# Substitutions in a minibinder against an EthD domain-containing protein

The target is an EthD domain-containing protein from Polyporales.

Target sequence: MSATISEPTSTLRQDRVRAVALMYPKEGVSFEEFDKYWLEEHSKVFTSIAIVKKNLTKYEQFHFNPTVNQALQTQGSPALPHAGMAIFEAESYEKLMKVFKDSEYVRVVMPDEEKFFDRSKSTVLTGPFATIFGQ

Starting binder sequence: SEEFERLVGRLSPRIQRELRQLLEENPSDELYELAFETVRAILEYADEVEEEAGDMSEEEREELERAVDSMMDAQMRMMRFWLLIQQ

All structures and binding outcomes here are inferred by computation, not measured.

## Along binder helix 4

Problem 1. With the starting binder as the template, what do the substitutions Glu63Ala and Gln75Ala do?

Solution. The variant comes out far behind in the prediction, with no reliable placement on the target. Alanine can reproduce neither Glu63's salt bridge to target Lys26 nor Gln75's hydrogen bond to the target Phe100 backbone, and offers less packing against target Val106 and Met110. Either substitution could be responsible.

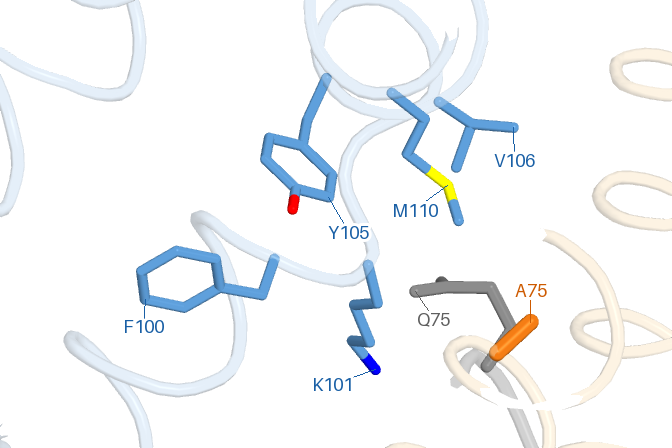
Gln75Ala, with the old side chain gray, the new one orange, and target Phe100, Val106 and Met110 among the residues in blue. Only one of the repeated predictions is pictured each time, with dashes for its possible hydrogen bonds; only those that persist from model to model count as bonds in the text.

Problem 2. How does the binder fare with Glu30Leu and Glu63Gln?

Solution. It is inferior by the score. Glu30, in helix 3, only grazes target Lys101, and leucine finds no lasting partner. Gln63 keeps glutamate's shape but loses its charge and the salt bridge to target Lys26, plausibly the larger cost.

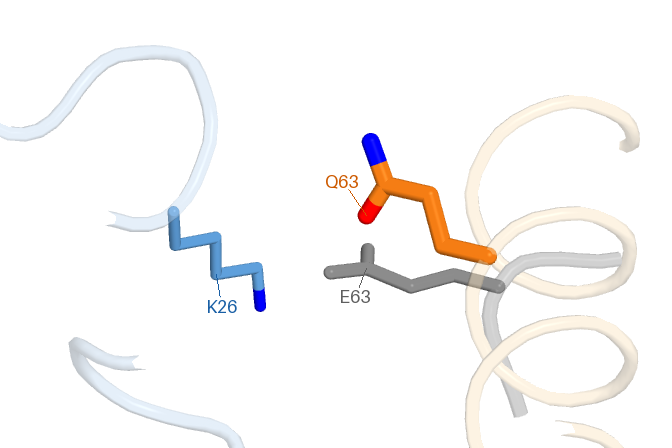
Glu63Gln beside target Lys26.

Problem 3. What follows from Ala74Gly with Ile85Leu?

Solution. The pair is predicted to be beneficial, and this variant becomes the template. Gly74 still brushes target Arg119, and Leu85, like isoleucine, rests against target Tyr93 and Met97. Elsewhere, binder Glu48 gains a salt bridge to target Arg107, Ser70 gains a backbone hydrogen bond to target Arg119, and Trp82 leaves target Lys101. The helices may settle differently, though neither substitution can be credited alone.

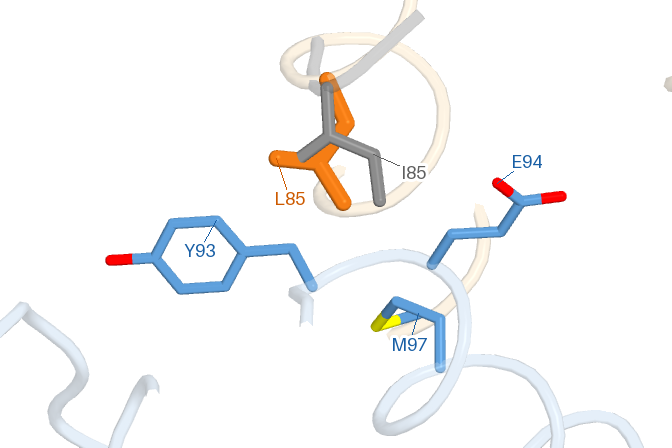
Ile85Leu with target Tyr93, Glu94 and Met97.

Problem 4. How do Glu63His and Ser70Arg affect this template?

Solution. They are predicted to be strongly deleterious. His63 loses a faint contact with target Lys26. Arg70 forms a salt bridge with target Glu114 but gives up serine's hydrogen bonds to target Glu114 and Arg119. The site seems to suit a small polar group better than a long charged one.

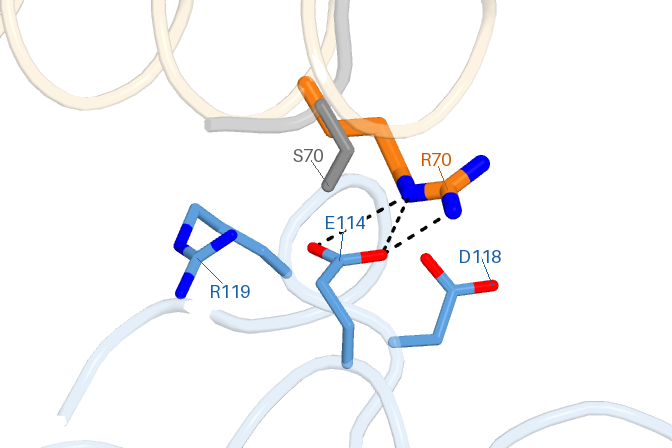
Ser70Arg with target Glu114, Asp118 and Arg119.

## Across binder helices 3 and 4

Problem 5. What is the effect of Tyr45Trp and Leu85Val?

Solution. The prediction is neutral, so the template stays. Tryptophan, like tyrosine, offers target Pro111 an aromatic ring. The shorter Val85 reaches target Tyr93 but not Met97; new packing between binder Trp82 and that methionine may compensate.

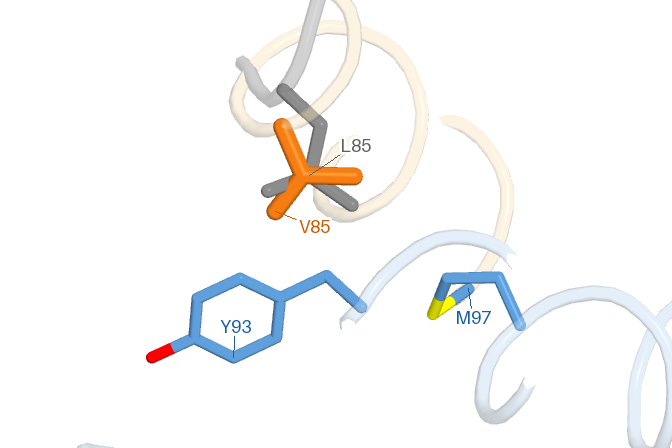
Leu85Val beside target Tyr93 and Met97.

Problem 6. Where do Tyr45Phe, Glu48Ile, Glu63Ser and Met71His leave the design?

Solution. It falls far behind in the prediction, and its position on the target is uncertain. In the template, Met71 nestles against target Met110, Pro111 and Glu114, where a rigid, polar histidine may fit poorly. Two acids near target Arg107 and Lys26 also disappear, so the cause is unresolved.

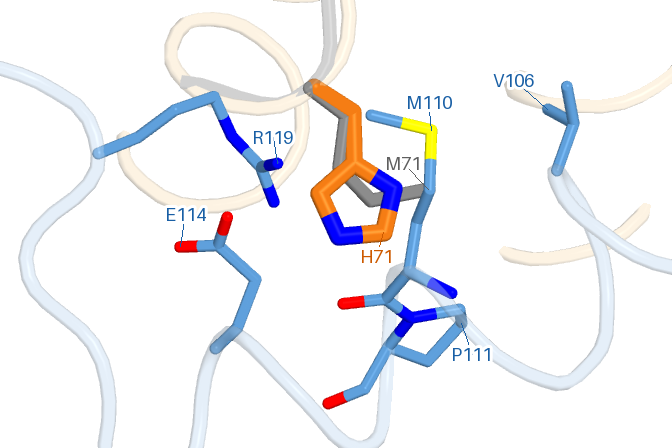
Met71His overlaid on the template's pose, near target Met110, Pro111 and Glu114.

Problem 7. What about Tyr45Val, Glu48Val, Ser70Ile and Met78Gln?

Solution. The variant is far inferior by the score and yields no dependable complex. It removes the ring on target Pro111, the acid at target Arg107 and the hydroxyl by target Glu114 and Arg119. It also puts a polar amide against hydrophobic target Met97. Any of these could contribute.

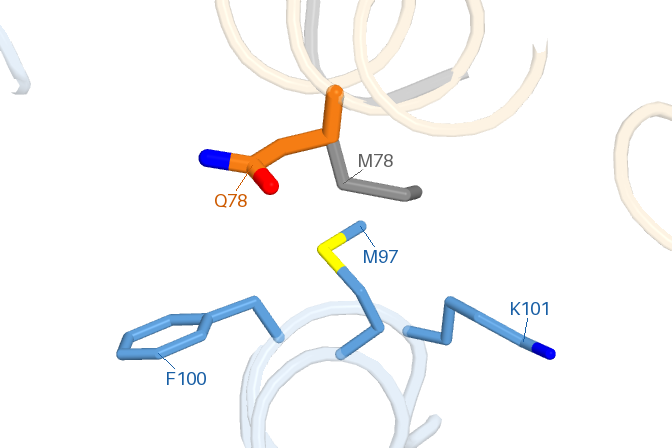
Met78Gln overlaid on the template's pose, near target Met97, Phe100 and Lys101.

Problem 8. How does a variant with Thr38Gln, Ile42Thr, Glu65Gln and Gln75Leu compare?

Solution. It comes out behind in the prediction. Gln38 gains a hydrogen bond to the target Lys101 backbone, but Thr42 loosens on target Val106; position 65 has no steady partner either way. Leu75 preserves packing on target Val106 and Met110 without bonding to the target Phe100 backbone, suggesting that packing alone cannot replace glutamine.

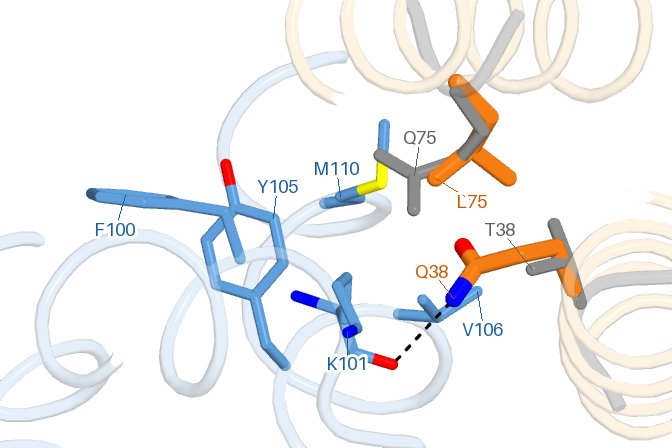
Gln75Leu and Thr38Gln with target Phe100, Lys101, Val106 and Met110.

Problem 9. What results from Ala41Val, Glu44Asp, Glu48Gln and Arg77Glu?

Solution. The variant is about level by the score and is not carried forward. Val41 keeps alanine's packing on target Val106 and Arg107. Positions 44 and 48 lose their salt bridges to that arginine, and position 77 its hydrogen bonds to the backbone of target Arg119 and Ser122. These links may be dispensable, or offset by binder Met78 now meeting target Phe100; the contacts do not settle it.

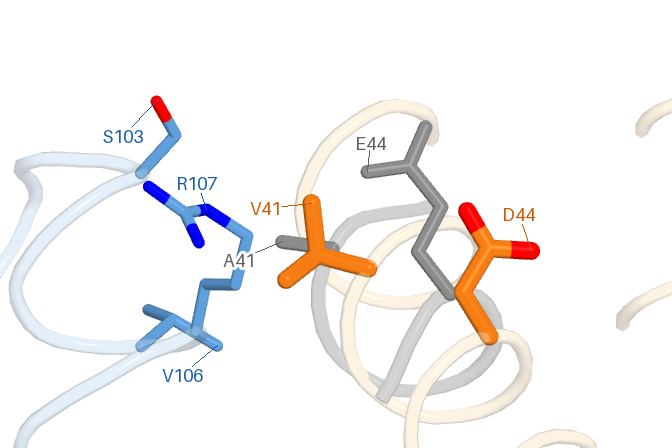
Ala41Val and Glu44Asp with target Ser103, Val106 and Arg107.

Problem 10. What do Ala41His, Tyr45Leu, Ser70Glu and Met78Val do together?

Solution. They are predicted to be highly deleterious, with no trustworthy binding arrangement. Possibly His41 crowds target Val106, Glu70 repels target Glu114, or Val78 is too short to span target Met97 and Lys101 as methionine does. The ring at binder position 45 is also gone.

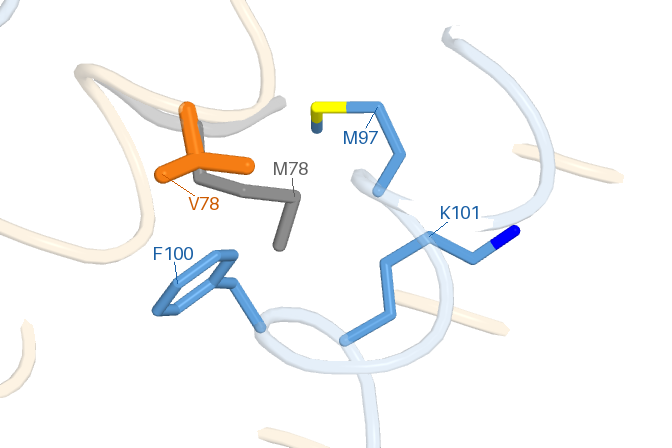
Met78Val overlaid on the template's pose, near target Met97, Phe100 and Lys101.

Problem 11. How does the template respond to Ala67Gln, Gly74Leu, Gln75Met and Phe81Glu?

Solution. The variant is much inferior by the score and cannot be placed with confidence. Met75 lacks the amide that bonds to target Phe100, Leu74 adds bulk near target Arg119, and Glu81 puts charge where a ring lay against target Met97 and Thr126. Each is a plausible liability.

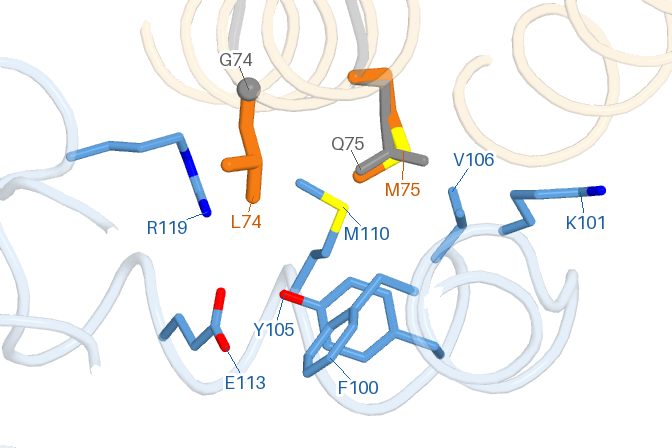
Gln75Met and Gly74Leu overlaid on the template's pose, near target Phe100, Met110 and Arg119.

Problem 12. What happens with Ile42Val and Phe81Tyr?

Solution. The pair is predicted to be neutral, leaving the template unchanged. Val42 retains hydrophobic contact with target Val106. Tyr81 leaves target Met97 and Thr126 and merely skims target Val124, so the ring's exact seat may matter little.

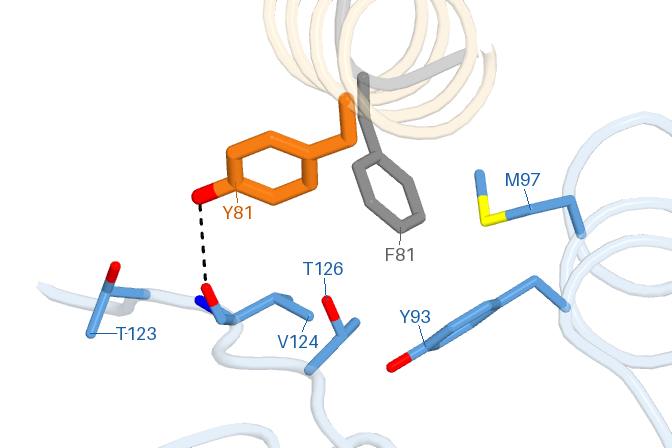
Phe81Tyr with target Met97, Val124 and Thr126.

Problem 13. How do Glu44Ile, Ala67Val, Gln75Ser and Arg77Ser fare?

Solution. They come out far behind in the prediction. Val67 gains packing on target Glu114, while Ile44 touches target Arg107 without a salt bridge and Ser77 loses its hold on the target backbone. Similar losses are tolerated in Problem 9, which points toward Ser75: it misses the bond to target Phe100 and scarcely reaches target Val106 and Met110.

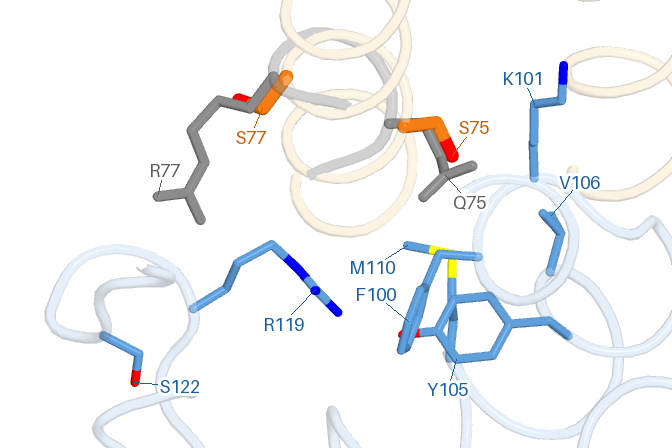
Gln75Ser and Arg77Ser with target Phe100, Val106, Met110, Arg119 and Ser122.

## Around target Lys101, Val106 and Pro111

Problem 14. What comes of Thr38Asn, Ile42Val, Asp55Glu and Ala67Val?

Solution. The variant comes out ahead in the prediction and becomes the template. Where threonine only grazes target Val106, Asn38 hydrogen-bonds to the target Lys101 backbone. Val67 packs more fully than alanine against target Glu114, which also gains a salt bridge from binder Arg66. Val42 eases off target Val106, and loop residue Glu55 has no steady contact. Positions 38 and 67 are the likeliest contributors, though neither is isolated.

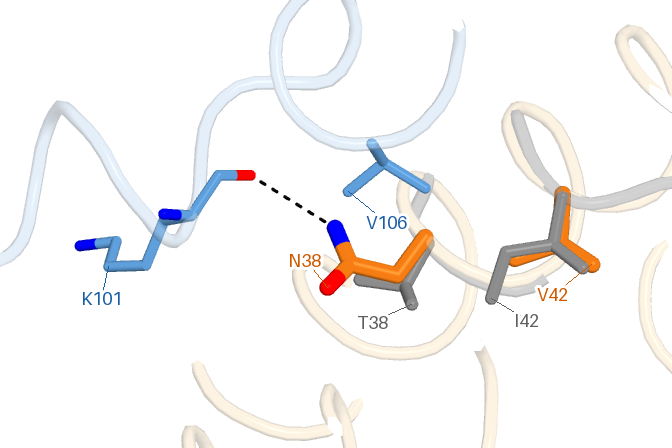
Thr38Asn and Ile42Val beside target Lys101 and Val106.

Problem 15. How do Leu34Glu, Asn38Asp, Glu48Ala and Gly74Ala alter this template?

Solution. They make it far inferior by the score. Glu34 adds a salt bridge to target Lys101, but Asp38, lacking asparagine's donor group, loses the bond to that residue's backbone. Salt bridges from binder positions 48 and 63 to target Arg107 and Lys26 also vanish, while Ala74 makes the same light contacts as glycine. The new charge pair apparently cannot cover the losses.

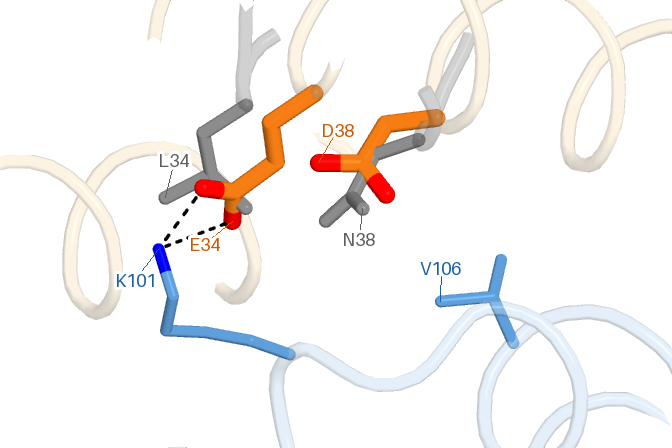
Asn38Asp and Leu34Glu beside target Lys101 and Val106.

Problem 16. What is predicted for Tyr45Met with Glu48Tyr?

Solution. The pair is predicted to be strongly deleterious. Met45 still meets target Pro111, Tyr48 loses the salt bridge to target Arg107, and binder Asn38 loses its bond to target Lys101. Since Problem 9 tolerates losing that bridge, the missing ring at 45 or a shift of helix 3 may matter more.

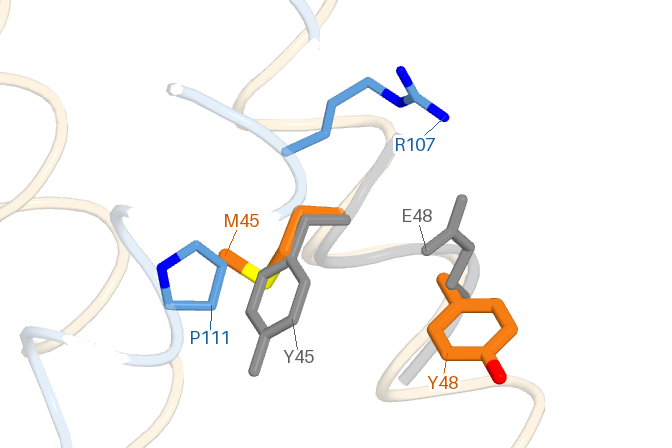
Tyr45Met and Glu48Tyr beside target Arg107 and Pro111.

## The whole interface

The best design is the variant from Problem 14, carrying Thr38Asn, Ile42Val, Asp55Glu, Ala67Val, Ala74Gly and Ile85Leu. It is far superior to the start by the score, with a confidently predicted interface.

Final binder sequence: SEEFERLVGRLSPRIQRELRQLLEENPSDELYELAFENVRAVLEYADEVEEEAGEMSEEEREELERVVDSMMDGQMRMMRFWLLLQQ

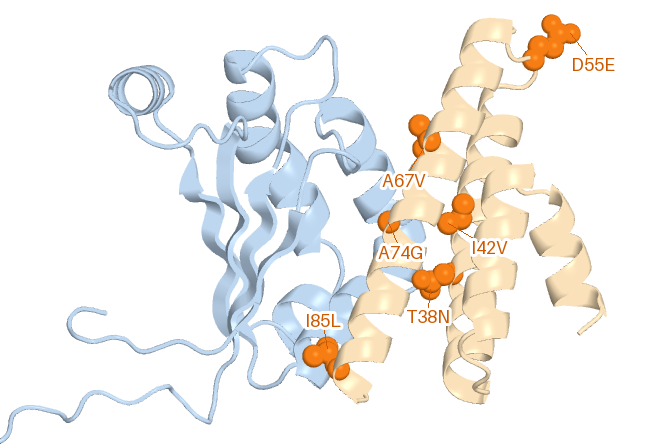
The final complex, with the target pale blue, the binder pale orange and side chains that differ from the start as orange spheres.

The predictions favor a hydrophobic binder face: Met71 on target Met110 and Pro111, and Met78, Phe81, Trp82 and Leu85 around target Met97. An aromatic residue at 45 appears to suit target Pro111. They also favor uncharged hydrogen-bonding side chains: Gln75 and Asn38 for the backbone of target Phe100 and Lys101, and a small Ser70 for target Glu114 and Arg119. Glu63 seems worth keeping near target Lys26, whereas the salt bridges to target Arg107 look more negotiable.

Conservative substitutions at binder positions 42, 81 and 85 are tolerated. Although the evidence comes from combined substitutions, the predictions argue against replacing Gln75, enlarging Ser70, removing the ring at 45, or making either interface methionine polar.